The starting design was a 123-residue nanobody modelled against human neuroglobin, with all three complementarity-determining regions (CDRs) resting on a largely helical surface. All structures and binding outcomes described here were computed, not measured.

Target sequence: MERPEPELIRQSWRAVSRSPLEHGTVLFARLFALEPDLLPLFQYNCRQFSSPEDCLSSPEFLDHIRKVMLVIDAAVTNVEDLSSLEEYLASLGRKHRAVGVKLSSFSTVGESLLYMLEKCLGPAFTPATRAAWSQLYGAVVQAMSRGWDGE

Starting nanobody: EVQLVESGGGLVQPGGSLRLSCAASGFEFSLFAMSWVRQAPGKGLEWIGRILIFDVTDYNPSLESLVTISRDNSKNTLYLQMNSLRAEDTATYYCARIEYRLGSSPYYYFDYWGQGTTVTVSS

Predicted complex (target, then binder):
Amino acid sequence: MERPEPELIRQSWRAVSRSPLEHGTVLFARLFALEPDLLPLFQYNCRQFSSPEDCLSSPEFLDHIRKVMLVIDAAVTNVEDLSSLEEYLASLGRKHRAVGVKLSSFSTVGESLLYMLEKCLGPAFTPATRAAWSQLYGAVVQAMSRGWDGE
Amino acid sequence: EVQLVESGGGLVQPGGSLRLSCAASGFEFSLFAMSWVRQAPGKGLEWIGRILIFDVTDYNPSLESLVTISRDNSKNTLYLQMNSLRAEDTATYYCARIEYRLGSSPYYYFDYWGQGTTVTVSS
């Protein structure tokens, strides 16, 4: 299995992408449950959120969710050839490092992504679909990891 | 620096079992796919299988019933469990790190290898 199965990725994402904010909220709620130390990294107007619930209702954070879902959508669109996204993903990695995100936190992000896909798809989230997403995410995070080069 | 060090090889009788380990350092182990490869004396490399970043495994079909790949991210260690060993399983066993080639063929390659650990299956 050299490449992510493109049709498994496209079909599964189609369901999620009809309600991107709803599913992105599931992703981030899970992320904060698994790694609470990420919550303080989200500050707007010099204010920290007191809880995940407060963060997830914030208009500024909902805008961040939309951006994250658009990045995933771009990866799905380019699933057969991610090279066009390579520099963009590296730049995104540098931005996340600059605000204090550890590279290891993207393991938790990936687990949260798979959790959200499972909740959305139910029985349709087959082992083959999980394997395809794991491979796609592995390639995406490898490109992002260049933001930590030279550390 | 990236380092991979295999261990657990040795002499084992036919029908026996053996677990090999690969200690990894110098990189964020939990974010990399890893692979096991073996080389029998005088033969080419034979791919055994790989494990992806969320513990999804993918095996050489000819070996699938005989081997299990697992990992422990808290110990930065990759494992290969082998059962029902035969004389033809005598080989040097290597762990390797997978690097994806975005937009290239082949889709990935092995960018770092350990020195290998030798398994001899003999009565």

Numbering runs sequentially along each chain and follows no antibody scheme. In CDR1, Leu31 lay against target Leu103, Ser107 and Val141. In CDR2, Phe54 sat among target Gly110, Glu111, Leu114, Ser134 and Tyr137. CDR3 spread more widely, placing Tyr100 along target Gln135 to Gln142, Leu102 on target Leu82, Ser83 and Glu86, and Tyr107 against the target's N-terminus. Each variant was compared with its parent, the best design up to that point.

The Asp58Tyr and Leu102His variant was predicted to bind less strongly than the starting design. Binder Tyr58 formed a hydrogen bond to target Gln135, while binder Arg50 lost its bond to that residue and Tyr100 lost some packing. His102 kept the leucine's neighbours and added target Ala139. The new contacts may not have repaid those lost, though either substitution could have been responsible.

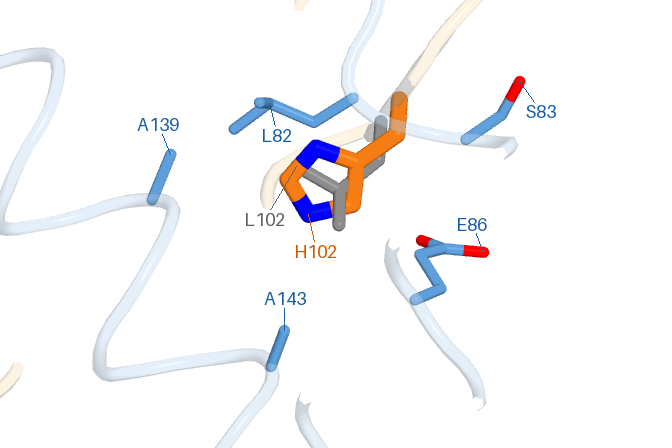
Leu102His beside target Leu82, Ser83, Glu86 and Ala139, with the old side chain gray, the new one orange and target residues blue. Only one of the repeated predictions is pictured each time, with dashes for its possible hydrogen bonds; the text counts only contacts that most of the models share.

In terms of predicted binding, Leu102Thr alone made the nanobody far inferior to the parent. The complex could not be modelled reliably, so the threonine's contacts were unknown. Being shorter and more polar, it probably could not replace the leucine's packing around target Leu82.

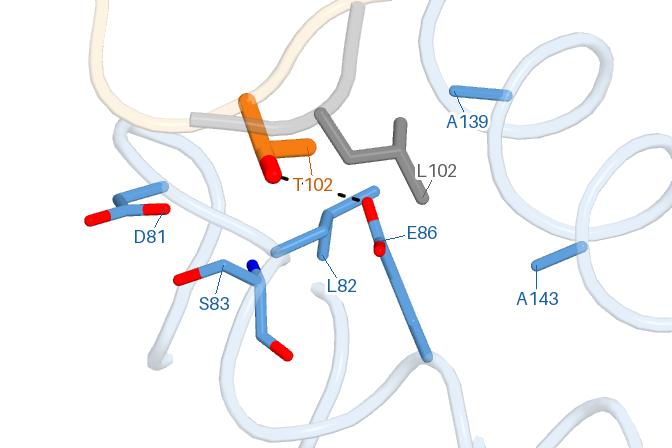
Leu102Thr near target Leu82, Ser83 and Glu86.

Carrying Ser30Ala, Phe54Lys and Val56Trp, the binder was severely impaired in modelled binding and had no dependable placement. In the parent, Ser30 only grazed target Ser107 and Val56 rested on target Ala131. Putting a charge where Phe54 had met target Leu114 and Tyr137 was a plausible cause, although the bulky tryptophan could have contributed.

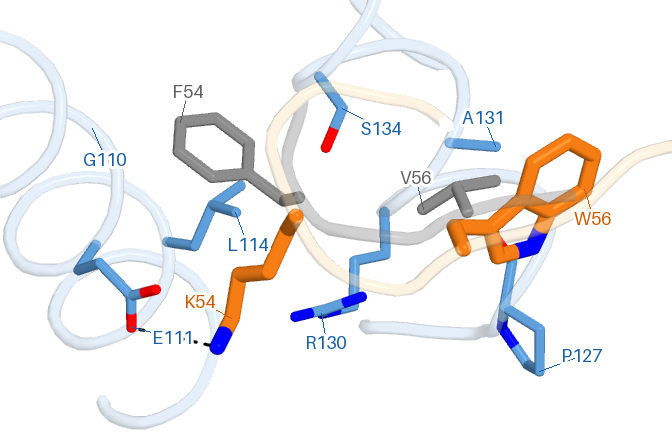
Phe54Lys and Val56Trp with target Gly110, Glu111, Leu114, Ala131 and Ser134.

If tested, Arg101Tyr with Tyr107Asp was expected to come out far behind the parent. Again no trustworthy pose emerged. Binder Arg101 had made no consistent contact, whereas Tyr107 had covered target Glu2, Arg3, Pro4 and Gln135. Trading that ring for a short acid near Glu2 was therefore the likelier problem.

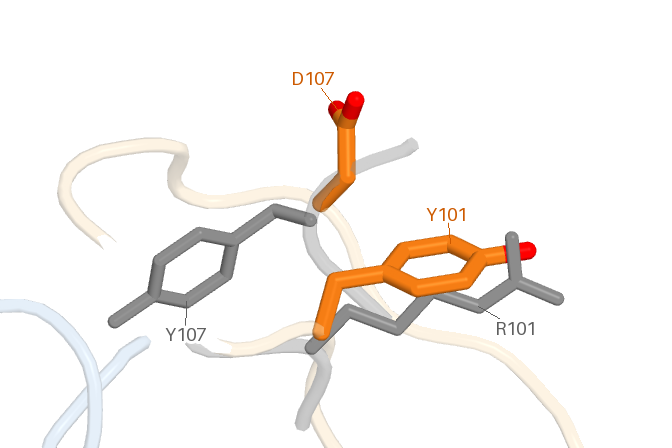
Tyr107Asp and Arg101Tyr, with the parent superimposed on the variant's pose.

After Leu31Ile, the binder showed a gain in predicted affinity, and this variant became the parent. Both side chains touched target Leu103, Ser107 and Val141, so the contacts alone did not explain the gain. Isoleucine branches closer to the backbone and may have fitted this mostly hydrophobic patch more snugly.

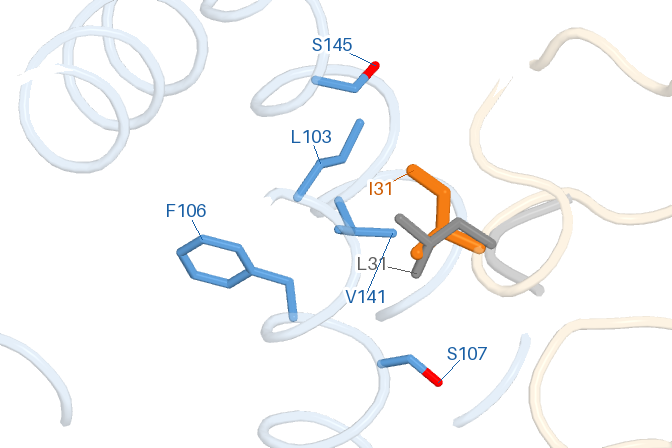
Leu31Ile against target Leu103, Ser107 and Val141.

The Ile53Phe and Val56Asn variant probably bound less strongly than its new parent, according to the prediction. Phe53 kept target Tyr137 but exchanged Ser134 for Phe106 and Ser107, while Asn56 stayed on target Ala131. Next door, binder Phe54 lost target Ser134 and Tyr137, suggesting that the added ring disturbed its neighbour. A polar asparagine may also have suited the alanine less well.

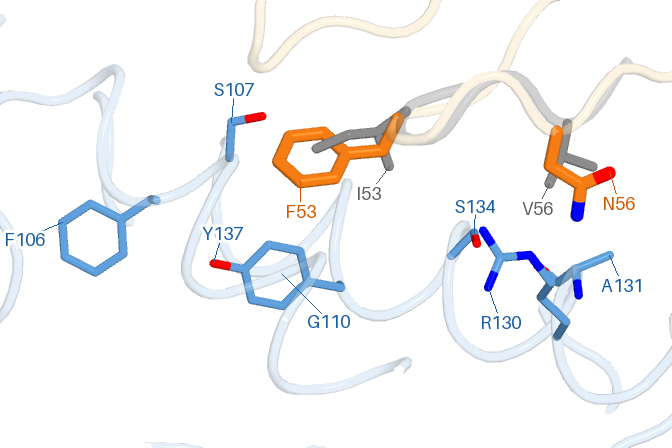
Ile53Phe and Val56Asn with target Phe106, Ser107, Ala131 and Tyr137.

For binding the target, Glu28Thr, Phe54Asp and Glu99Arg together gave a design computed to be far inferior to the parent. Thr28 kept target Ser104 but lost Leu103, and Arg99 leaned on target Gln142. Asp54 gained a salt bridge to target Arg130 and a hydrogen bond to Ser134, yet gave up the ring's contacts with Gly110, Glu111 and Tyr137. Taking a charge out of water is costly, and these polar bonds probably could not make up for both that cost and the lost packing.

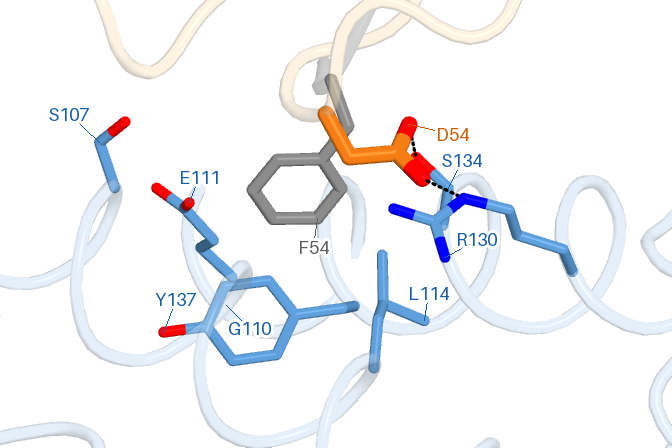
Phe54Asp among target Leu114, Arg130, Ser134 and Tyr137.

With Glu28His and Leu102Arg, the binder was impaired in predicted binding. His28 retained target Leu103 but lost Ser104. Arg102 formed a salt bridge with target Glu86, but left Leu82 and Ser83 and approached the target's positively charged Arg146. Repulsion and lost packing may have outweighed the attractive pair.

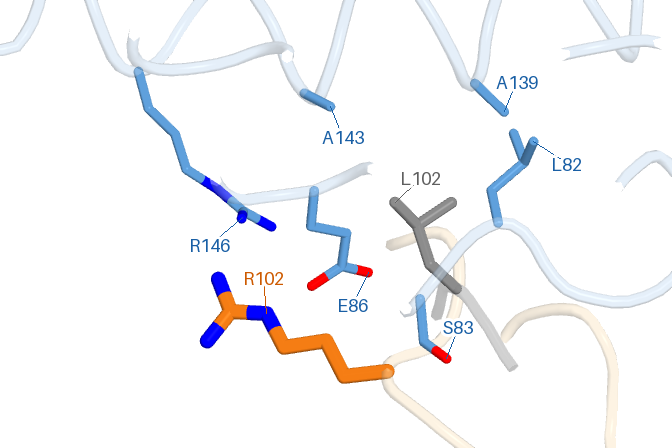
Leu102Arg with target Leu82, Glu86 and Arg146.

Tyr100Trp was expected to come out about level with the parent if tested, and was not kept. The tryptophan preserved the backbone hydrogen bond to target Gln142 and the packing on Ala139, exchanging Gly138 for Gln135. Binder Tyr107 meanwhile lost target Pro4 and Gln135, so the larger ring seemed mainly to redistribute contacts.

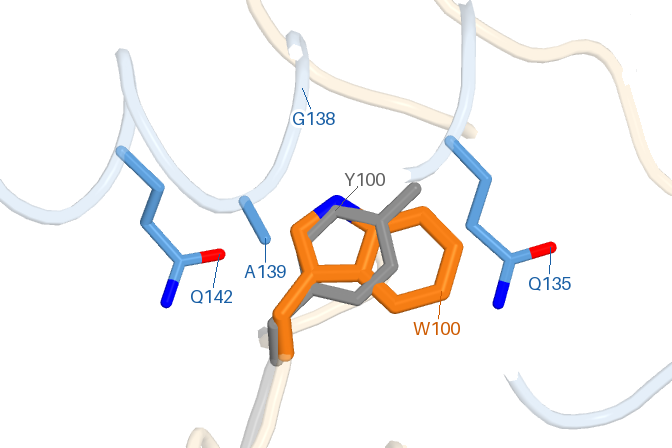
Tyr100Trp along target Gln135, Gly138, Ala139 and Gln142.

After Ile31Leu, Gly103Ser and Tyr107Phe, the binder showed a loss in computed affinity. Leu31 no longer reached target Val141, Ser103 remained at the fringe of the interface, and Phe107 held target Arg3 and Pro4 but lost Glu2 and Gln135. Undoing the earlier gain at position 31 probably mattered, and removing the tyrosine hydroxyl may have added to the loss.

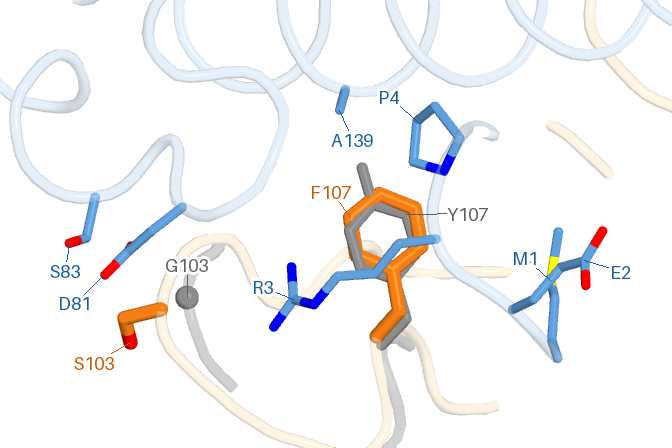
Tyr107Phe and Gly103Ser near target Glu2, Arg3, Pro4, Asp81 and Ser83.

The Ile53Met and Pro106Ser variant was predicted to bind much more strongly, and became the parent. Met53 kept target Tyr137 and swapped Ser134 for Ser107. Ser106 merely brushed target Arg3, where the proline had made no lasting contact, but binder Leu102 gained backbone-to-backbone hydrogen bonds with target Leu82 and Ser83. Removing proline may have let CDR3 settle, and flexible methionine may have fitted better between the helices. The two effects could not be separated.

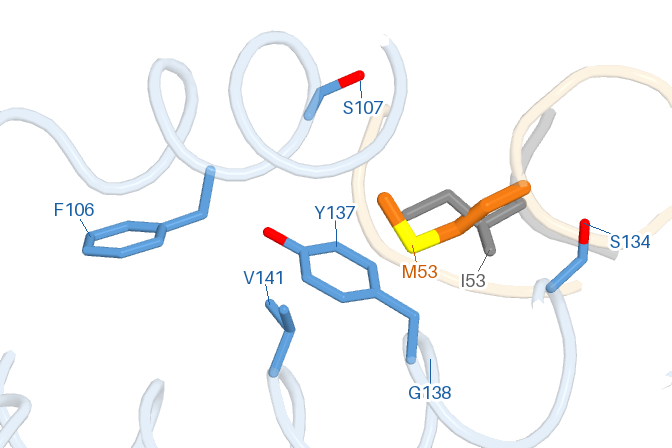
Ile53Met with target Ser107, Ser134 and Tyr137.

In modelled binding, Glu28Gln, Ile31Lys and Ser104Asn left the nanobody far inferior to that parent, with no credible pose. Binder Glu28 had touched target Leu103 and Ser104, while the binder's own Ser104 had no steady partner. Lys31 was the main suspect, because it brought a charge to the hydrophobic patch formed by target Leu103 and Val141.

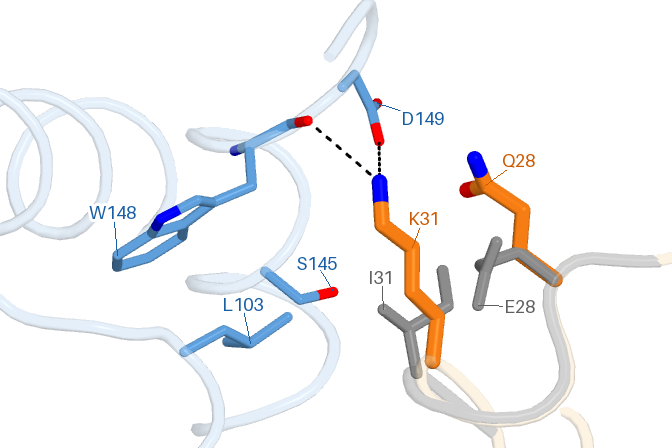
Ile31Lys and Glu28Gln near target Leu103, Ser145, Trp148 and Asp149, with the parent superimposed on the variant's pose.

Carrying Glu28Thr, Glu99Arg and Ser106Leu, the binder was slightly improved in predicted binding, and all three substitutions were kept. Thr28 preserved the glutamate's contacts, and Arg99 replaced a hydrogen bond to target Gln142 with packing. Leu106 reached a hydrophobic cluster of target Pro4, Leu82, Leu136 and Ala139, and its backbone bonded to target Gln135, a plausible source of the small gain. The tolerance of Thr28 and Arg99 here also pointed to Phe54Asp as the trouble in their earlier combination.

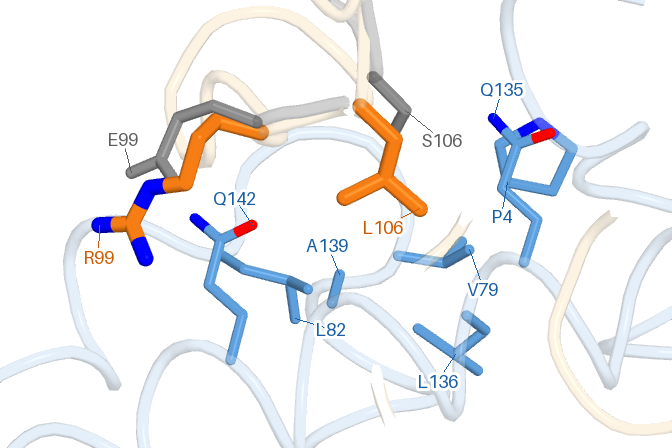
Ser106Leu and Glu99Arg with target Pro4, Leu82, Leu136, Ala139 and Gln142.

In a test, Ile31Ser with Arg50Trp would be expected to fall far behind the updated parent. Ser31 hydrogen-bonded to target Ser107 but abandoned Leu103 and Val141. Trp50 lay against target Met1 and Gln135 without the arginine's hydrogen bond, and binder Leu106 also lost its bond to Gln135. Both the uncovered hydrophobic patch and the missing bonds may have contributed.

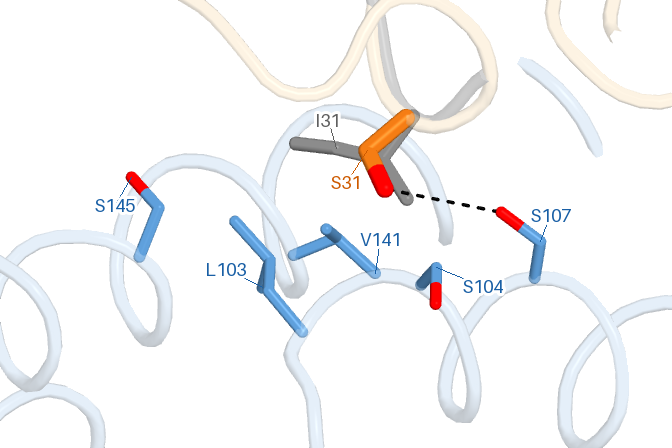
Ile31Ser beside target Leu103, Ser107 and Val141.

After Asp58Phe and Tyr108Met, predicted affinity was roughly at parity with the parent, which was retained. Phe58 only skimmed target Met1 and Ala131, where the aspartate had had no regular contact, and position 108 shifted from target Glu2 to Gln135. Binder Arg50 and Leu106 lost their hydrogen bonds to Gln135, so those bonds were apparently either dispensable or compensated.

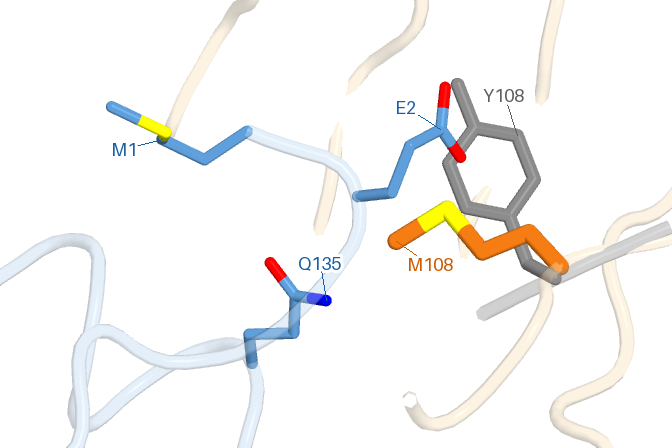
Tyr108Met near target Met1, Glu2 and Gln135.

The best design overall thus carried Glu28Thr, Leu31Ile, Ile53Met, Glu99Arg and Pro106Leu, the last by way of serine. It was predicted to bind far better than the start, with a confidently modelled interface.

Final nanobody: EVQLVESGGGLVQPGGSLRLSCAASGFTFSIFAMSWVRQAPGKGLEWIGRILMFDVTDYNPSLESLVTISRDNSKNTLYLQMNSLRAEDTATYYCARIRYRLGSSLYYYFDYWGQGTTVTVSS

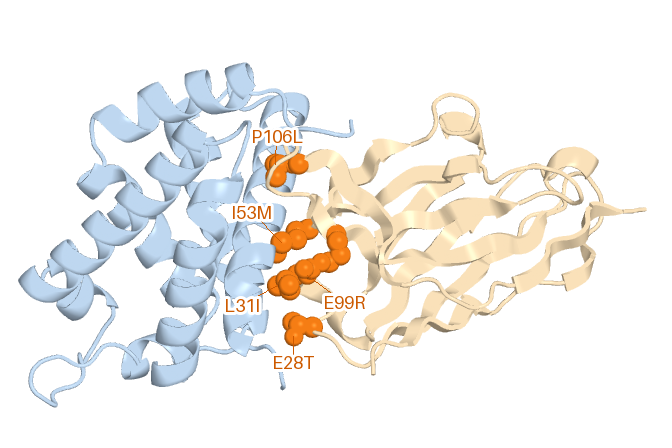
The final complex, with neuroglobin pale blue, the nanobody pale orange and side chains that differ from the start as orange spheres.

Against this face of neuroglobin, the predictions favored well-fitted hydrophobic side chains in all three CDRs. They preferred isoleucine at binder position 31 against target Leu103 and Val141, phenylalanine at 54 against target Leu114 and Tyr137, and leucine at 102 beside target Leu82. Either tyrosine or tryptophan served at 100, with a backbone bond to target Gln142, and tyrosine at 107 covered the target's N-terminus. Methionine at 53 and leucine at 106 belonged to the favored combination, though neither was examined alone. The predictions argued against charged or small polar residues at 31, 54, 102 and 107, even where these made a new salt bridge or hydrogen bond, although most of that evidence came from variants with several substitutions.